A single tryptophan sat among the methionines, leucines and histidines of the largely helical binding site on this target, an AcrR family transcriptional regulator from Longispora. The binder was a 71-residue minibinder. All structures were models, and every effect on binding was computed from them rather than measured.

Target sequence: MDTRERIMVEALDLFAERGYGETSLREIAERIGITKAAVYYHFKTKDDILNGLLDTMGQQIDEIIAWGQTQPRTAETRQEVARRYAARIREGAKVMRFLHENQTALRGIDAGARFRERMGRLHDLFVGPDPDLAERLRGLAAIMTMHAGWMLREEHATSDDQMADTILEVALELVNGKP

Starting binder: SPSRFVDMSDPEEVRRFLRELRDFYRDPDKDPSDRAIAKLFFRLLLAIVSGDPDDDDEDAVFRFGFLLPRS

Structure prediction before any mutation:
């Protein structure tokens, strides 16, 4: 893990432990055993660290979206897009939990706007051309359902895996419609 | 497109969307499941624009805010 990535990972832990406003770049440097100057070389502010975290997650989401955009507009494609997205969101649960707890910080950074734009592009994969209100809402509800996975606390619990599977099943029912 | 739902900074657009949701879920010709979903979003959006920042409405704002323009 390179230094830039280490800073982002450890900063996220400190934000969760102490609060975003209560965490300084110095404390982050102390946590990982580097100088404040070394942290500052990579990130000038805490918001820049958030931008980095969101952009890293966003690049992974962009790969899923790009793949989905090359595929036929079928239920099978929606299923695979949803499966990949739900897994990615669950892997990023710490980031998602942080965003839930600190929405004001998200609204003030550029990566937040980029993430919202990504959600729109993802939504476009779950709806047809010129969707009516009901179709738009089903797509939105599916995404919100998959985001519920960030509420899982432990990645290793069998009940957590069963819950994740149920969440994906409900999301797919929403986007693929009722028989 | 992220901008096709609602500009939260425009009160007239928010009111228009609330009316659209309400008219949808009150329409007996619409599918019952779709009506239930529209009613859910109506309640969530109404809570967001009139809500107490100390309750479960902040979860709805987070989820809903990913698909709405910044205020």
């Amino acid at each position: 893990m390179d230094t830039r990535e280490r800073i982002m990972v450890e900063a996220l832990d400190l934000f969760a432990e102490r609060g975003y406003g209560e965490t300084s770049l110095r404390e982050i440097a102390e946590r990982i055993g580097i100088t404040k100057a070394a942290v500052y070389y990579h990130f000038k502010t805490k918001d820049d660290i958030l931008n980095g975290l969101l952009d890293t997650m966003g690049q992974q989401i962009d790969e899923i979206i790009a793949w989905g955009q090359t595929q036929p507009r079928t239920a099978e494609t929606r299923q695979e897009v949803a499966r990949r997205y739900a897994a990615r969101i669950r892997e990023g649960a710490k980031v998602m939990r942080f965003l839930h707890e600190n929405q004001t910080a998200l609204r003030g950074i550029d990566a937040g706007a980029r993430f919202r734009e990504r959600m729109g592009r993802l939504h476009d994969l779950f709806v047809g051309p010129d969707p009516d209100l009901a179709e738009r809402l089903r797509g939105l509800a599916a995404i919100m359902t998959m985001h519920a996975g960030w509420m899982l606390r432990e990645e290793h619990a069998t009940s957590d895996d069963q819950m994740a599977d149920t969440i994906l099943e409900v999301a797919l029912e929403l986007v693929n419609g009722k028989p | 497109s992220p901008s096709r739902f609602v500009d939260m900074s425009d009160p007239e657009e928010v009111r228009r969307f609330l009316r659209e949701l309400r008219d949808f879920y009150r329409d007996p010709d619409k599918d019952p499941s779709d009506r239930a979903i529209a009613k859910l979003f109506f309640r969530l959006l109404l809570a967001i624009v009139s809500g107490d920042p100390d309750d479960d409405d902040e979860d709805a704002v987070f989820r809903f805010g990913f698909l709405l323009p910044r205020s």

The starting design served as the initial baseline. Each step was made on, and compared with, the baseline of the moment.

Step 1 was R63→L, in the binder's fourth helix, where the arginine had rested against target M144. Predicted affinity rose. The leucine kept M144 and also reached target H147 and W150, suggesting that a compact nonpolar side chain suited this methionine and aromatic surface better than a long charged one. This became the baseline.

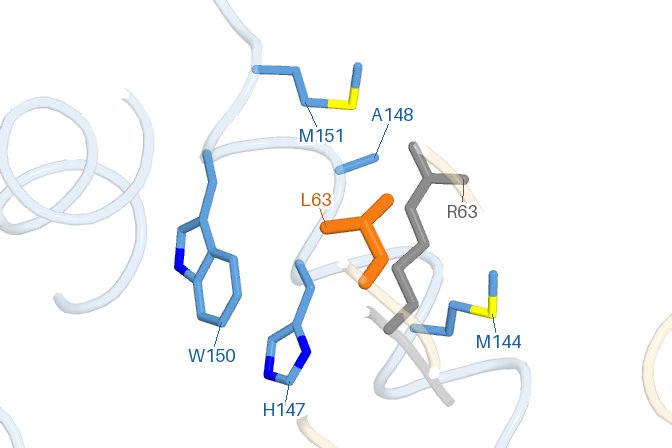
R63→L beside target M144, H147 and W150, with the old side chain in gray, the new one in orange and target residues in blue. Only one of the repeated predictions is pictured each time, with dashes for its possible hydrogen bonds; the text follows the consensus of the predictions, so the two can differ.

Step 2 paired F5→L, in the N-terminal loop, with F66→Q, in helix 4. F5 had touched target H123, R136 and L140, while F66 had lain against M96, L106, F115 and W150. Computed binding went up, and both mutations were kept. L5 retained only L140, and Q66 merely grazed L106, F115, R116 and M119, though binder L21 picked up target L133 and binder F62 picked up L106. Removing bulk may have let neighbors settle, but the contacts did not clearly explain the gain or assign it to either mutation.

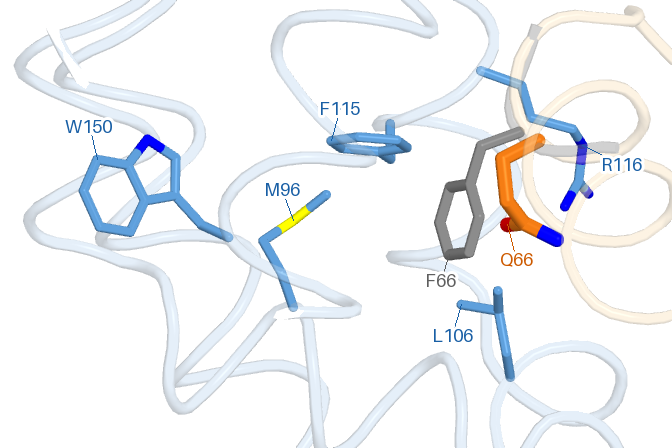
F66→Q with target M96, L106, F115, R116 and W150.

Step 3 combined E20→W in helix 1 with I37→V in helix 2. The glutamate had leaned on target L133 and the isoleucine on L137. Predicted binding was far weaker, and the baseline stood. The variant could not be placed on the target reliably, so there were no new contacts to read. A bulky ring at 20 or thinner packing at 37 could have been responsible.

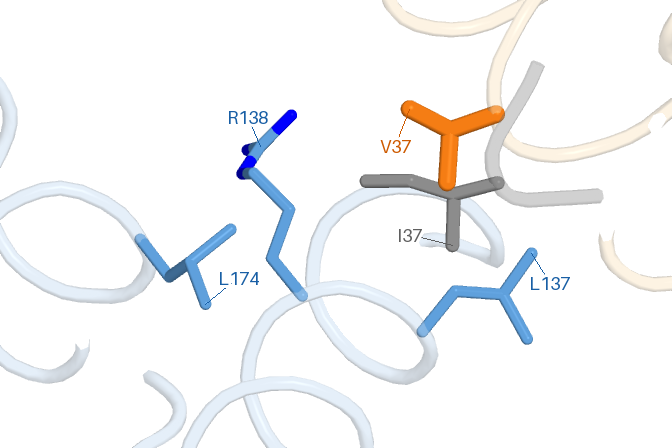
I37→V near target L137, R138 and L174, with the variant superimposed on the earlier design's pose.

In step 4, helix 4 received D59→Q and Q66→H. D59 had hydrogen-bonded to target H100 and touched L152, and Q66 had skimmed the surface around F115. The pair came out behind in the prediction and was dropped. Q59 still touched H100 and L152 but lacked the hydrogen bond, while H66 formed one with target H147. Binder F62 lost L106 and binder L63 lost H147, so the new polar contact may have come at the expense of neighboring packing.

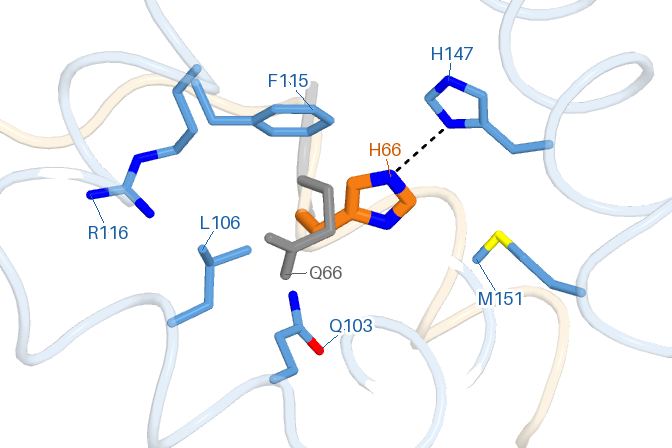
Q66→H with target L106, F115, R116 and H147.

Step 5 tested L67→I alone. This helix 4 leucine had nestled among target M119, L140, I143 and M144. Predicted affinity fell, so leucine stayed. Isoleucine no longer reached I143, and binder L21 slipped off target L133. The two isomers are similarly hydrophobic, which pointed to shape: branching next to the backbone probably filled this pocket less well.

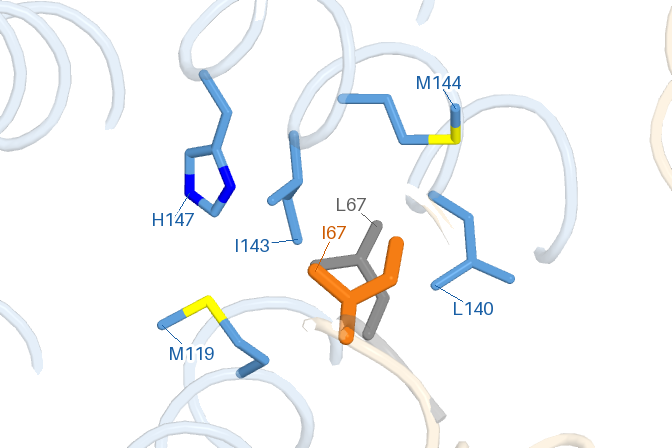
L67→I among target M119, L140, I143 and M144.

Step 6 brought together P2→N, at a loop position with no consistent target contact, and F64→R, which replaced a helix 4 ring lying on target M144. The pair was expected to reduce affinity sharply and was discarded. N2 only brushed target D124, and R64 found no lasting partner. The binder shifted, costing D59 its hydrogen bond to target H100 and F62 its hold on L99 and H100. F64 may have helped seat the helix, although its role was not isolated.

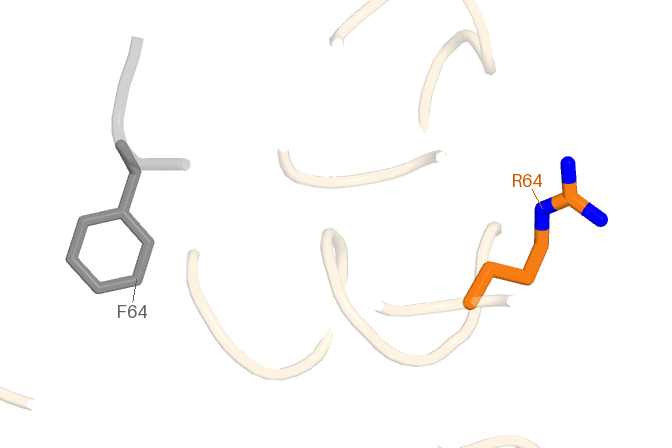
F64→R, with the old binder superimposed on the new pose and no target residue near enough to draw.

Step 7 was S3→Q, at a loop serine that had just grazed target G120. Computed binding was essentially unchanged, and the baseline was retained. The longer glutamine reached target P131, but this peripheral contact apparently added little.

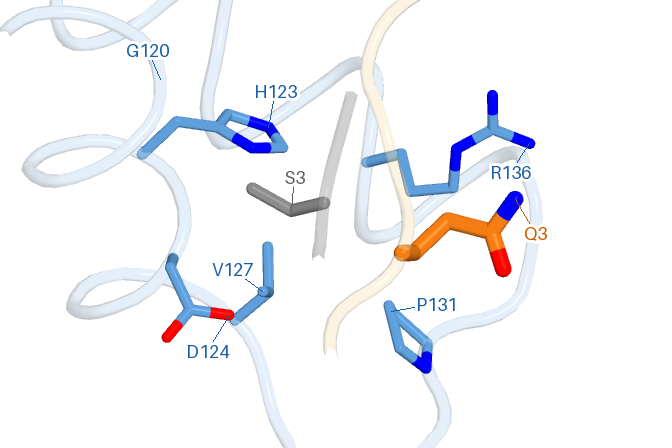
S3→Q near target G120, H123 and P131.

Step 8 introduced F41→Y in helix 2 and L68→K in the C-terminal loop. F41 had covered target L137, L140, A141 and M144, whereas L68 had only skimmed R116. Predicted affinity dropped steeply, and neither mutation was kept. No dependable binding pose emerged. A hydroxyl in a nonpolar patch and a positive charge near R116 were both plausible liabilities.

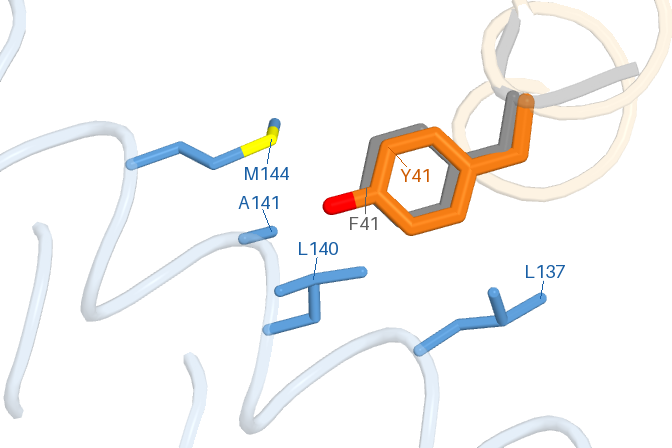
F41→Y with target L137, L140, A141 and M144.

Step 9 joined L21→A in helix 1 to F62→W in helix 4. L21 had contacted target L133 and L137, and F62 had spanned L99, H100, Q103, L106 and M151. The prediction was about level, leaving the baseline in place. A21 barely reached L133, but binder F17 gained L137, perhaps compensating. W62 kept the phenylalanine's partners except L106, suggesting room for a larger ring.

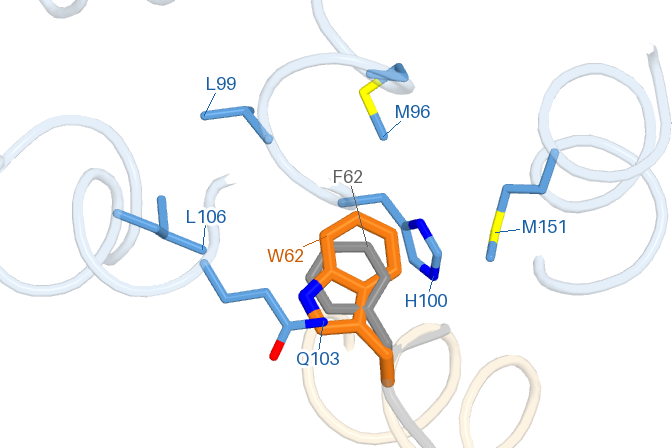
F62→W with target L99, H100, Q103, L106 and M151.

Step 10 made the single mutation L63→S, at a leucine that in the current baseline lay against target H147, A148 and M151. Predicted binding was weaker, and L63 remained. Serine touched only M144, and binder F62 lost target L106. With leucine ahead of both arginine and serine, this position seemed to need nonpolar bulk.

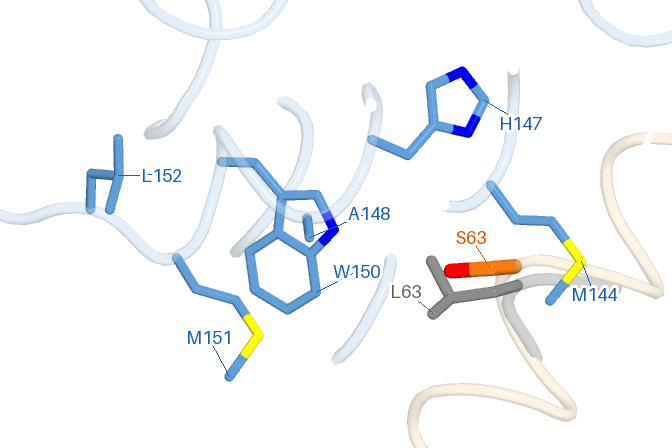
L63→S with target M144, H147, A148 and M151.

Step 11 coupled F62→H with L68→Y. F62 had occupied the stretch from target L99 to L106 along with M151, and L68 had brushed R116. Computed binding went down, so the pair was set aside. H62 held only H100, while Y68 reached target L140 and binder P69 met R116. The smaller, more polar ring probably covered the hydrophobic patch poorly, though the tyrosine could also have contributed.

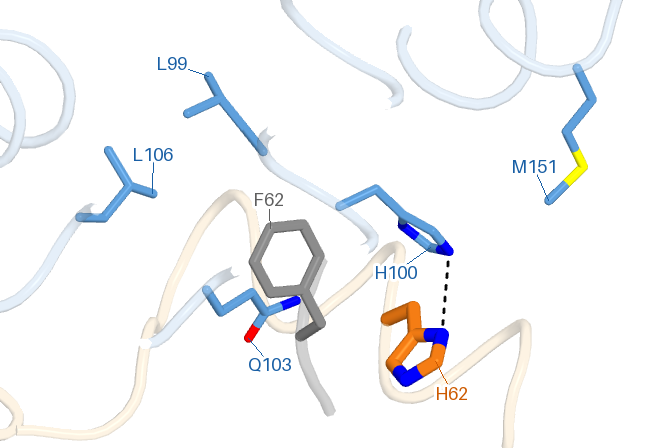
F62→H with target L99, H100, Q103, L106 and M151.

Step 12 comprised S33→Q in helix 2 and D59→P in helix 4. S33 had lacked a stable target partner, and D59 had hydrogen-bonded to H100 and touched L152. This variant came out ahead in the prediction and became the baseline. Q33 barely met target K178, and P59 rested on H100 and M151. The backbones of binder D56 and D57 now hydrogen-bonded to target Q103 and H100, respectively, and binder S3 gained H123. Proline's rigidity may have organized the preceding backbone, replacing the lost hydrogen bond in a way glutamine at 59 had not. Its share could not be separated from that of Q33.

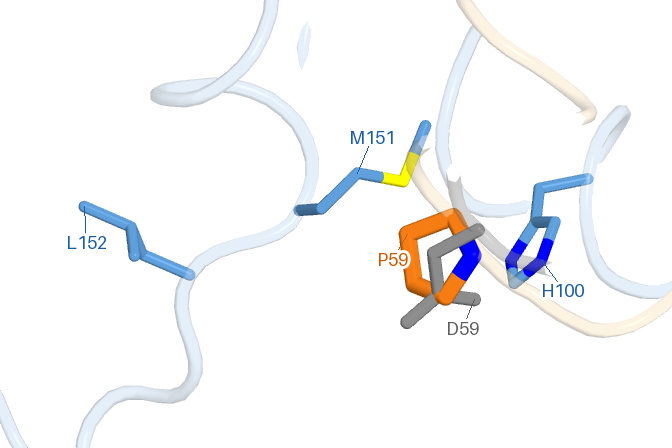
D59→P beside target H100, M151 and L152.

Step 13 applied F24→N in helix 1 together with F41→Y. F24 had covered target L133 and A134, and F41 the patch from L137 to M144. Predicted binding was much weaker, and the baseline held. N24 kept only L133. Y41 preserved the phenylalanine's contacts and even hydrogen-bonded to the backbone of target A141. Both variants containing Y41 had fared badly, hinting at a cost for burying its hydroxyl, but each carried another suspect mutation, here the loss of the ring at 24.

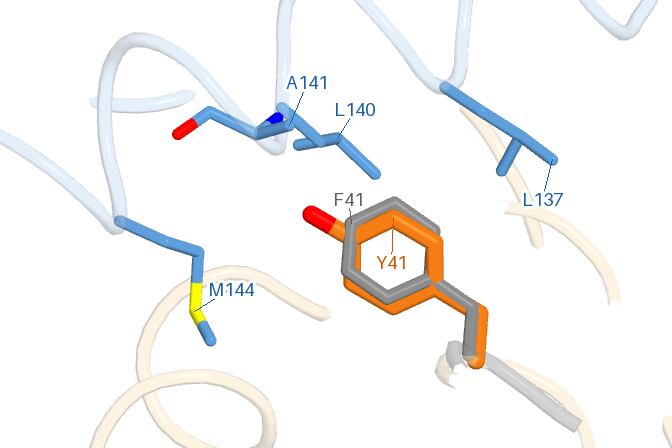
F41→Y against target L137, L140, A141 and M144.

Step 14 combined P2→S with F62→W. P2 had grazed target D124, and F62 had contacted M96, L99, H100, Q103, L106 and M151. Predicted affinity hardly moved, and the baseline was unchanged. S2 likewise grazed D124, and W62 again gave up only L106. Tryptophan thus appeared tolerated, without evident advantage.

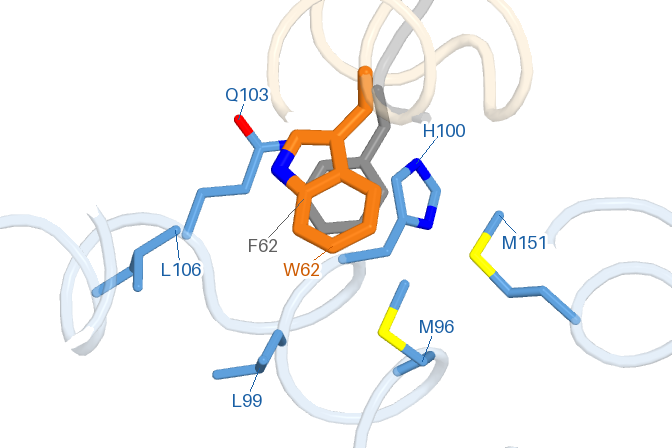
F62→W among target M96, L99, H100, Q103, L106 and M151.

Step 15 paired R4→E in the N-terminal loop with F64→Y. R4 had lightly touched target R136, and F64 had lain on M144. Computed binding fell a long way, and the pair was not adopted. E4 stayed at the fringe of R136 despite its complementary charge. Y64 made no sustained target contact, binder F62 and L63 both lost target M151, and binder S3 lost its hydrogen bond to H123. As with arginine, a polar group at 64 may have unsettled helix 4, though neither substitution was tested alone.

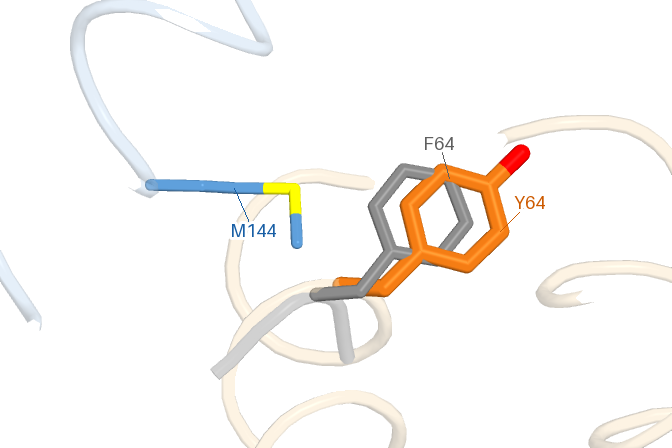
F64→Y near target M144.

The best design was the baseline from step 12, carrying F5→L, S33→Q, D59→P, R63→L and F66→Q. Its interface was modelled with confidence, and its predicted binding was far stronger than that of the starting design.

Final binder: SPSRLVDMSDPEEVRRFLRELRDFYRDPDKDPQDRAIAKLFFRLLLAIVSGDPDDDDEPAVFLFGQLLPRS

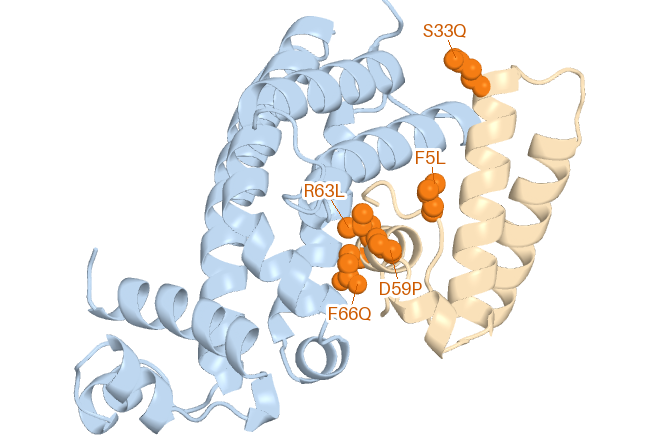
The whole final complex, with the target in pale blue, the binder in pale orange and side chains that differ from the start as orange spheres.

Overall, the predictions favored well-fitted nonpolar side chains along the target's helices. The clearest preferences, from single mutations, were for leucine at binder 63, against target H147, W150 and M151, and leucine at binder 67, among M119, L140, I143 and M144. Paired mutations pointed to phenylalanine or tryptophan at binder 62, by target L99 and H100, and to phenylalanine at 41, over L137 to M144, and at 64, on M144. Binder F24 and I37 covered target L133, A134 and L137, and binder D34, never varied, formed a salt bridge with R138. Proline at 59, accompanied by backbone hydrogen bonds to target H100 and Q103, and glutamine at 66 were each favored as part of a pair.

The predictions argued against serine or arginine at 63 and isoleucine at 67 and, less certainly, against polar groups at 24, 41 and 64 or histidine at 62. An added hydrogen bond or peripheral contact was not enough by itself to raise predicted affinity.